Designing a minibinder for an archaeal tyrosine phosphatase domain

The surface the binder covers is made mostly of loops, bordered by short helical stretches and a few strand residues, and it mixes nonpolar side chains with charged ones. It belongs to an archaeal protein annotated as containing a tyrosine-specific protein phosphatase domain. The binder is a helical protein of 77 residues. All structures and binding effects here come from computer modelling, with nothing measured in the laboratory.

Target sequence: MVSKILDHLYLGDAVDAMKFEGEIICVMQEIPKFEKEKAYWIPIIRTKGKNPIDWDRLIGEQEVDVTALPHQLDLVADLIDKNIKQNKDVLVHCMASIERSPLTIVYYLHKRKNMGYNEAYSYVKKIHPTASNRLNWLNLSYDEVTS

Starting binder: NLSDKELQERFKQAIQKLKEAGASEPLIYSVASLGTLAAANKDVRDIFKDKKKSRKFLERFGFSEEDIEAILKIMFN

Every mutation is in the binder. Each mutant is built from and compared with the working design, the best one so far. The first working design is the starting binder, which the model cannot place on the target with confidence.

Mutant 1. How would S33N, L37Q and F57P together change the interaction with the target? Prediction: They would weaken it. Neither the starting binder nor the mutant has a reliable placement, so there are no contacts to compare. Proline may disturb helix 4, and glutamine makes helix 2 more polar, but these are only general chemical expectations. The starting binder stays.

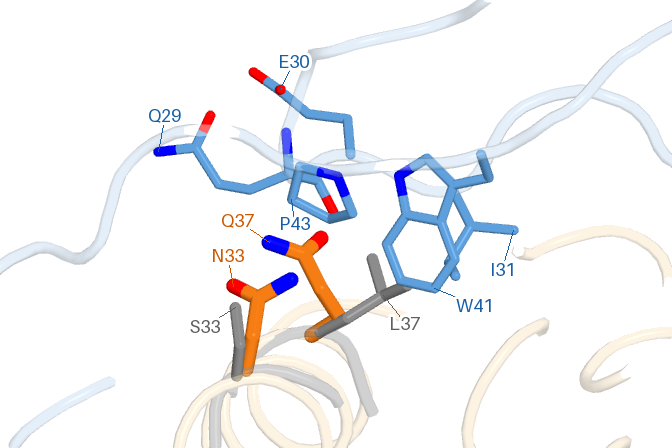
S33N and L37Q near target Gln29, Glu30 and Ile31, with the old binder laid onto the new pose; in the close-ups, old side chains are gray, new ones orange and target residues blue. Each close-up shows one of several predicted models, with close polar atoms joined by dashes; only those that persist from model to model count as bonds in the text.

Mutant 2. If we introduce P26L, T36K and V44A, should we expect the binder to improve? Prediction: Yes, a large improvement is expected. A defined interface now appears. In binder helix 2, Leu26 rests against target Glu30, while Lys36 lies against target Leu58 and forms a salt bridge with Glu99. Binder Ala44, in helix 3, only grazes target Val15. Removing proline may also steady helix 2, though no single mutation can be given the credit. All three enter the working design.

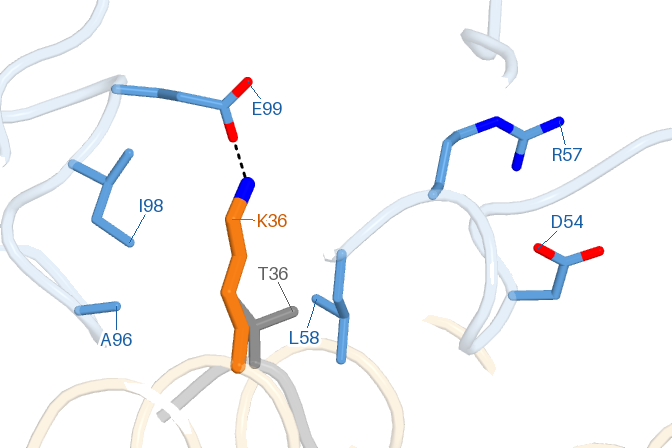
T36K with target Asp54, Leu58, Ile98 and Glu99.

Mutant 3. Judge the K19E mutant: does binding to the target drop? Prediction: No, it holds about steady. Binder Lys19, in helix 1, forms a salt bridge with target Asp54, whereas glutamate merely brushes Ile53. That the charge can be reversed so cheaply suggests this ion pair contributes little. The working design keeps lysine.

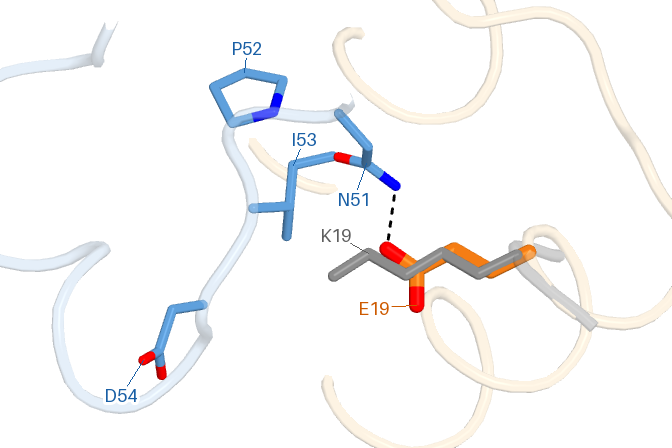
K19E beside target Pro52, Ile53 and Asp54.

Mutant 4. Is the mutant with L26K, D43M and D67E better, worse or the same as the working design for binding the target? Prediction: Much worse. Binder Leu26 sits against target Glu30, but lysine finds no lasting contact, despite having the opposite charge to that glutamate. In helix 3, methionine replaces the salt bridge from binder Asp43 to target Lys19 with packing against Val15 and Lys19. Position 67, in helix 5, has no stable contact either way. Either lost interaction could contribute, and the mutations are dropped.

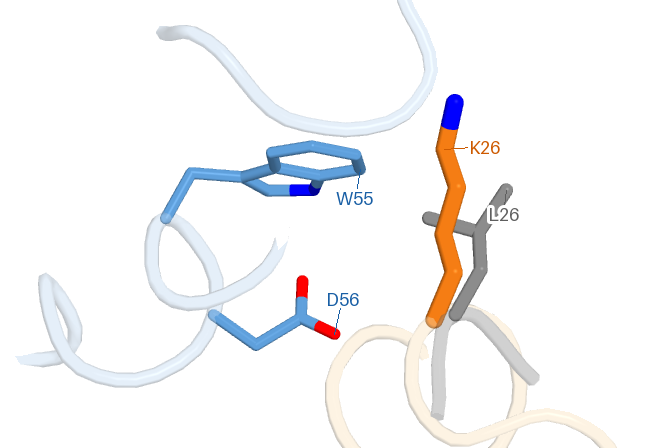
L26K with target Trp55 and Asp56, the old binder laid onto the new pose.

Mutant 5. How would K36S change the interaction with the target? Prediction: It likely wouldn't change it. The short serine gives up lysine's packing against target Leu58 and its salt bridge to Glu99, and only skims Asp54 and Ala96. Meanwhile, binder Tyr29 gains contact with target Pro52, and binder Ala32 with target Asp54. These may compensate, or the lysine may matter less than its contacts suggest. Lys36 stays in the working design.

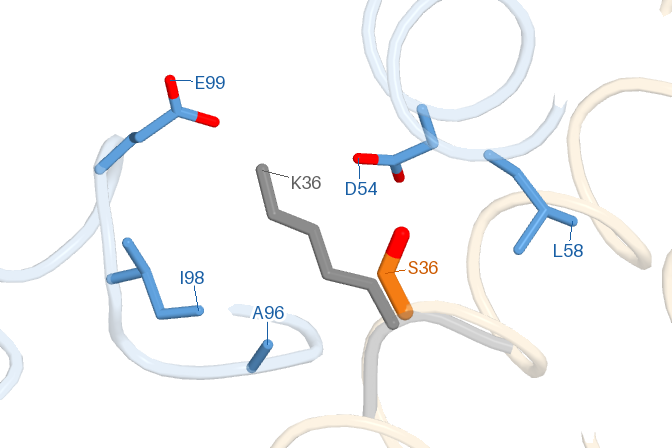
K36S with target Asp54, Leu58, Ala96 and Glu99.

Mutant 6. If we introduce F57V, should we expect the binder to improve? Prediction: No, expect a steep decline. Binder Phe57, in helix 4, covers target Ala14 and Met18, while valine reaches only Met18. Binder Phe61, one turn along, also loses its contacts with target Met28 and His93. The large ring probably both fills this nonpolar patch and helps seat its neighbor, and valine is also less suited to a helix. Phe57 is retained.

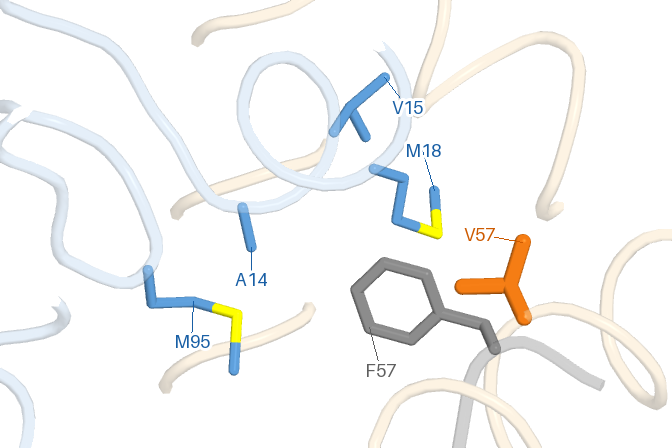
F57V against target Ala14, Val15, Met18 and Met95.

Mutant 7. Judge the F11L mutant: does binding to the target drop? Prediction: Yes, it drops. Neither phenylalanine nor leucine at this position in binder helix 1 touches the target consistently, so the contacts offer no explanation. One possibility is that the ring supports the binder's own fold. The working design keeps Phe11.

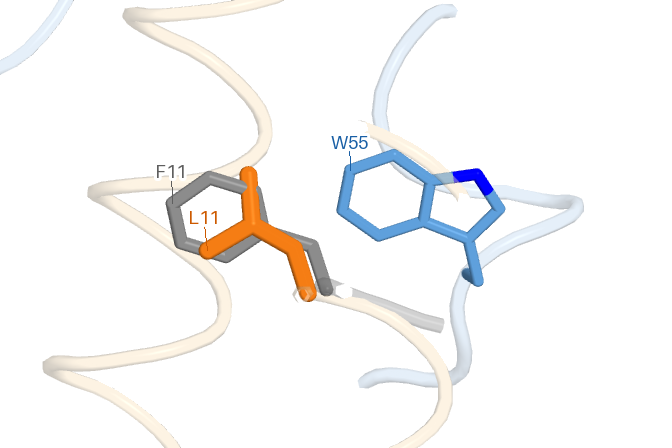
F11L shown with target Trp55.

Mutant 8. Is G62D better, worse or the same as the working design for binding the target? Prediction: Far worse. Binder Gly62, in a loop, lightly touches target Pro32 and Lys33. Aspartate adds a backbone hydrogen bond with target Ile31, along with packing and a salt bridge to target Lys36.

Contacts shift elsewhere too. Binder Glu25 meets target Gly49, and binder Arg60 forms a backbone hydrogen bond with target Lys33. Binder Leu26 leaves target Glu30, and binder Tyr29 trades its packing and hydrogen bond with target Gln29 for a hydrogen bond with Glu99. Glycine may permit a loop shape that keeps the whole binder well seated, which the new bonds cannot make up for. Gly62 stays.

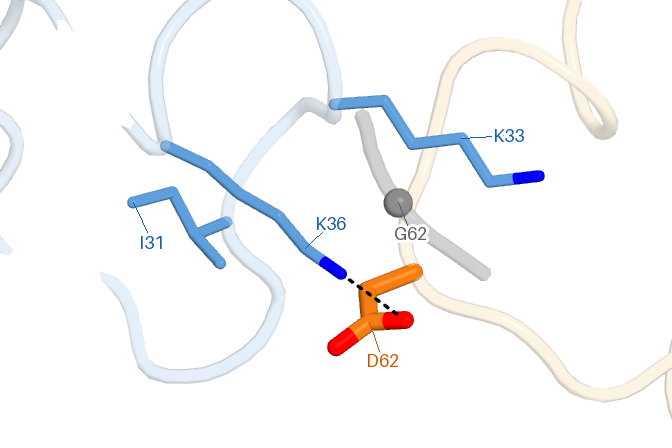
G62D with target Ile31, Lys33 and Lys36.

Mutant 9. How would I28F, Y29K and L37Q change the interaction with the target? Prediction: They would weaken it greatly. All three lie in binder helix 2. In the working design, Ile28 grazes target Ile53, and Tyr29 hydrogen bonds to target Gln29 while lying against Gln29, Glu30 and Ile53. Leu37 nestles among target Asp13, Val15, Met95 and Ala96. The mutant can no longer be placed reliably. Replacing an aromatic ring and a leucine with polar side chains plausibly removes important packing, but the effects cannot be separated. None is kept.

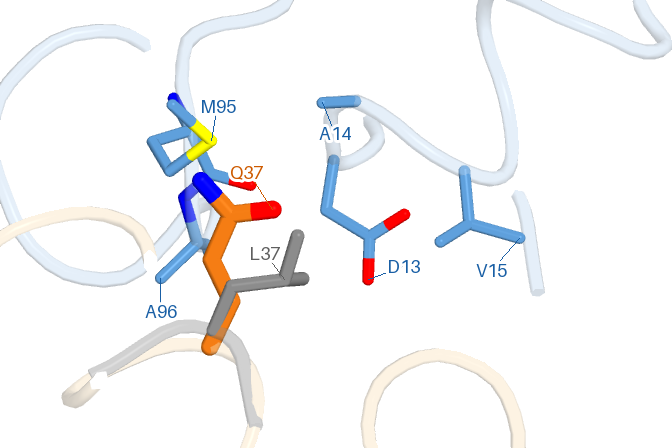
L37Q with target Asp13, Val15, Met95 and Ala96, the mutant laid onto the earlier design's pose.

Mutant 10. If we introduce K36I, F57Y and R60H, should we expect the binder to improve? Prediction: No, expect a large decline. Beforehand, binder Lys36 engages target Leu58 and Glu99, binder Phe57 covers target Ala14 and Met18, and binder Arg60 leans on Met18. Afterward, the model finds no dependable arrangement. Since serine is tolerated at position 36, losing that salt bridge is unlikely to be the whole reason. A tyrosine hydroxyl may fit the nonpolar patch poorly, though isoleucine or histidine could also be responsible. The working design is unchanged.

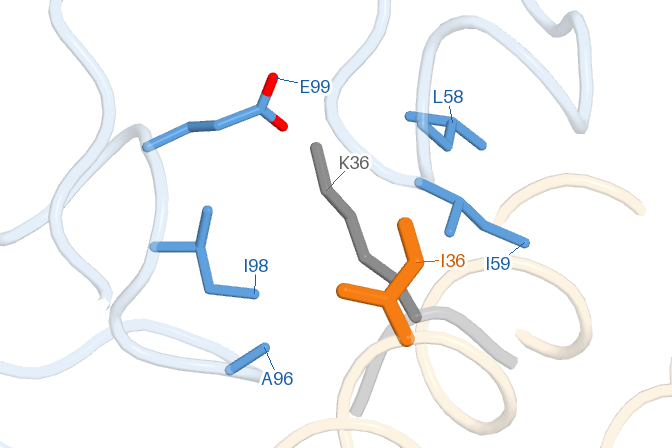
K36I with target Leu58, Ile59, Ile98 and Glu99.

Mutant 11. Judge the R60F mutant: does binding to the target drop? Prediction: No, it climbs sharply. Binder Arg60, in helix 4, packs against target Met18 alone. Phenylalanine keeps that contact and adds target Ala17, Ile24, Phe34 and Lys36, while binder Phe63 gains contact with target Ile31. This largely nonpolar pocket appears to suit an uncharged ring much better than arginine's charged tip. As the only mutation here, R60F earns the credit, and it joins the working design.

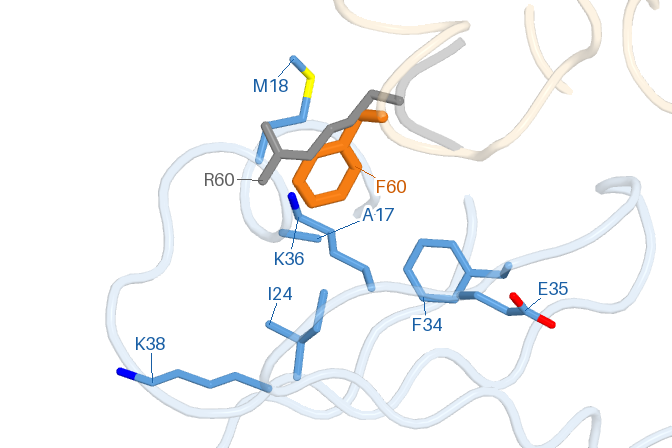
R60F among target Ala17, Met18, Ile24, Phe34 and Lys36.

Mutant 12. Is Q16A better, worse or the same as the working design for binding the target? Prediction: About the same. Position 16, in binder helix 1, makes no sustained contact as glutamine or alanine. Both residues suit a helix, so there is probably little to gain or lose. Gln16 remains.

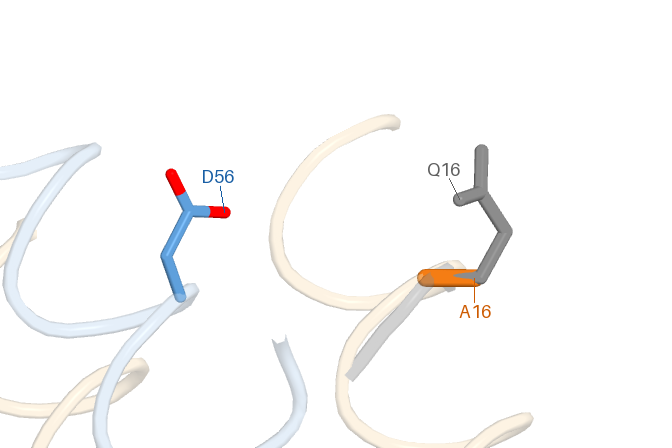
Q16A shown with target Asp56.

Mutant 13. How would Y29D, A39V and A44M change the interaction with the target? Prediction: They would weaken it substantially. Binder Tyr29 hydrogen bonds to target Gln29 and spreads across Gln29, Glu30 and Trp55. Aspartate only brushes Glu30, which shares its negative charge. The larger Val39 and Met44 turn glancing contacts with target Ile59 and Val15, respectively, into packing.

Binder Leu26 also gains target Ile31, but binder Leu37 exchanges target Asp13 and Val15 for Ala96, and binder Asp43 loses its salt bridge to target Lys19. Losing the tyrosine and crowding the area around Val15 are both plausible causes. The mutations are set aside.

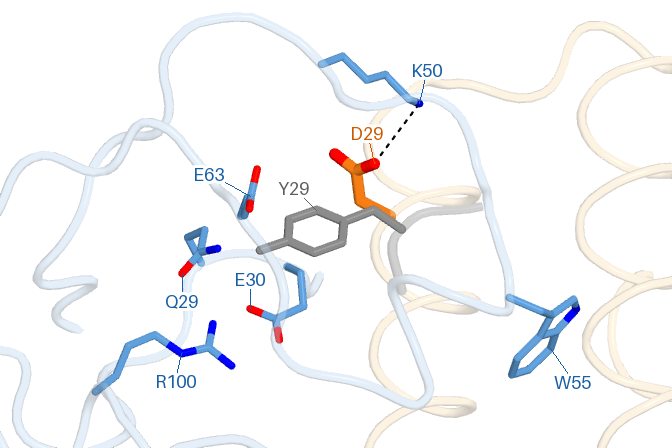
Y29D with target Gln29, Glu30 and Trp55.

Mutant 14. If we introduce L37V, F60R and F63Y, should we expect the binder to improve? Prediction: No, expect a severe decline. Arginine at binder position 60 only skims target Ala17, Met18, Ile24 and Phe34, where phenylalanine packs closely. Binder Val37 keeps target Asp13 and Met95 but swaps Val15 for Ala96. In the binder's loop, Tyr63 keeps target Pro32 and loses Ile31.

Elsewhere, binder Ser30 exchanges its hydrogen bond to the backbone of target Glu30 for packing, and binder Phe57 gains target Val15. Undoing R60F probably explains much of the fall, given that mutation's effect alone, though the other two may add to it. The working design stands.

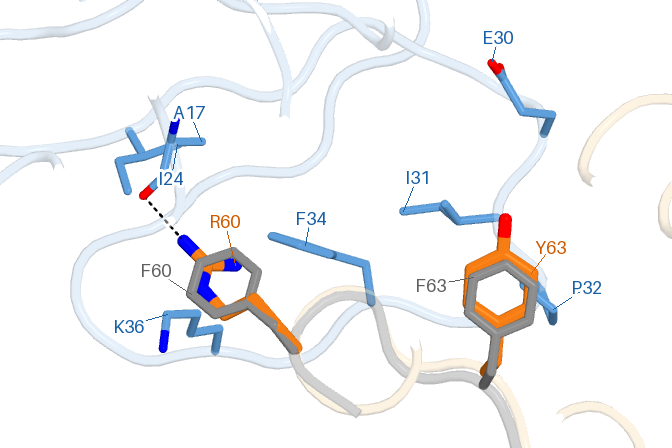
F60R and F63Y with target Ala17, Ile24, Ile31, Pro32 and Phe34.

Mutant 15. Judge the G35R mutant: does binding to the target drop? Prediction: No, it stays about level. Although position 35 is in binder helix 2, neither glycine nor arginine holds a contact with the target. The long side chain presumably finds room away from the interface. Gly35 is kept.

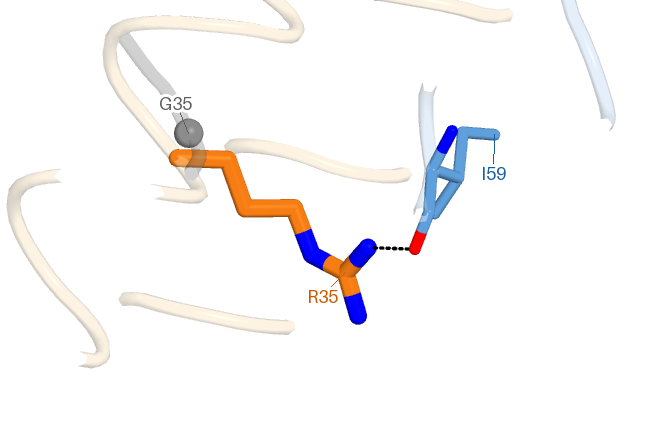
G35R shown with target Ile59.

Mutant 16. Is the mutant with S30G, S33E and D43E better, worse or the same as the working design for binding the target? Prediction: Roughly the same. Glycine loses binder Ser30's hydrogen bond to the backbone of target Glu30 and only grazes Glu30 and Met95. Binder Ser33 hydrogen bonds to Glu30 and packs against Glu30 and Met95. Glutamate there keeps Met95 and gains packing and a salt bridge with target Arg100, but sits close to the negative Glu30 and Glu99. Binder Glu43 preserves the salt bridge to target Lys19 and adds contact with Val15.

Binder Leu37, Phe57 and Phe61 gain target Ala96, Met95 and Met18, respectively, while Phe61 loses Ile31 and binder Phe63 loses Pro32. Gains and losses may simply cancel, and the mutations are not carried forward.

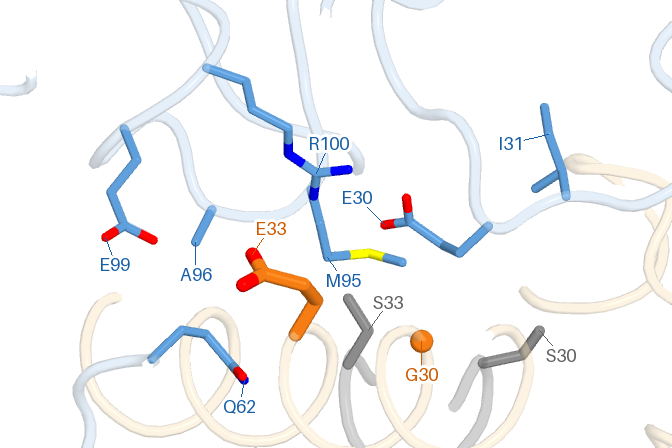
S33E and S30G with target Glu30, Met95, Glu99 and Arg100.

The best design overall is mutant 11, carrying P26L, T36K, V44A and R60F. It is predicted to bind far better than the starting binder, and its interface is modelled with confidence.

Final binder: NLSDKELQERFKQAIQKLKEAGASELLIYSVASLGKLAAANKDARDIFKDKKKSRKFLEFFGFSEEDIEAILKIMFN

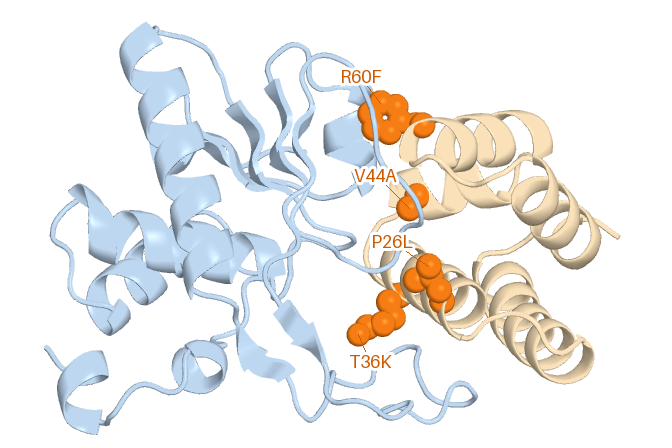
The whole final complex, with the target pale blue, the binder pale orange and the side chains that differ from the start as orange spheres.

What does this target want from a binder? The predictions most clearly favor phenylalanines on helix 4: Phe57 over target Ala14 and Met18, and Phe60 in the pocket of target Ala17, Met18, Ile24, Phe34 and Lys36. Binder Phe61 and Phe63 extend this aromatic cluster across target Met28, Ile31, Pro32 and His93, with glycine preferred to aspartate in the loop between them.

Along helix 2, the predictions favor Leu26 against target Glu30, an aromatic Tyr29 spanning target Gln29, Glu30 and Trp55, and a nonpolar Leu37 against target Asp13, Val15 and Met95. This evidence is less direct, because these positions change only alongside others. Binder Ser30, Ser33 and Asn41 supply hydrogen bonds and Asp43 pairs with target Lys19, though the two serines can be replaced, in combination with D43E, at little predicted cost.

The predictions argue against shrinking Phe57 to valine, returning arginine to position 60, or replacing Phe11 with leucine, even though that residue has no lasting target contact. They also suggest caution with charged or polar substitutes at positions 26, 29 and 37. Salt bridges are a poor guide by themselves: those from binder Lys19 and Lys36 can each be lost with little predicted effect, while a new one from position 62 comes with a much poorer prediction.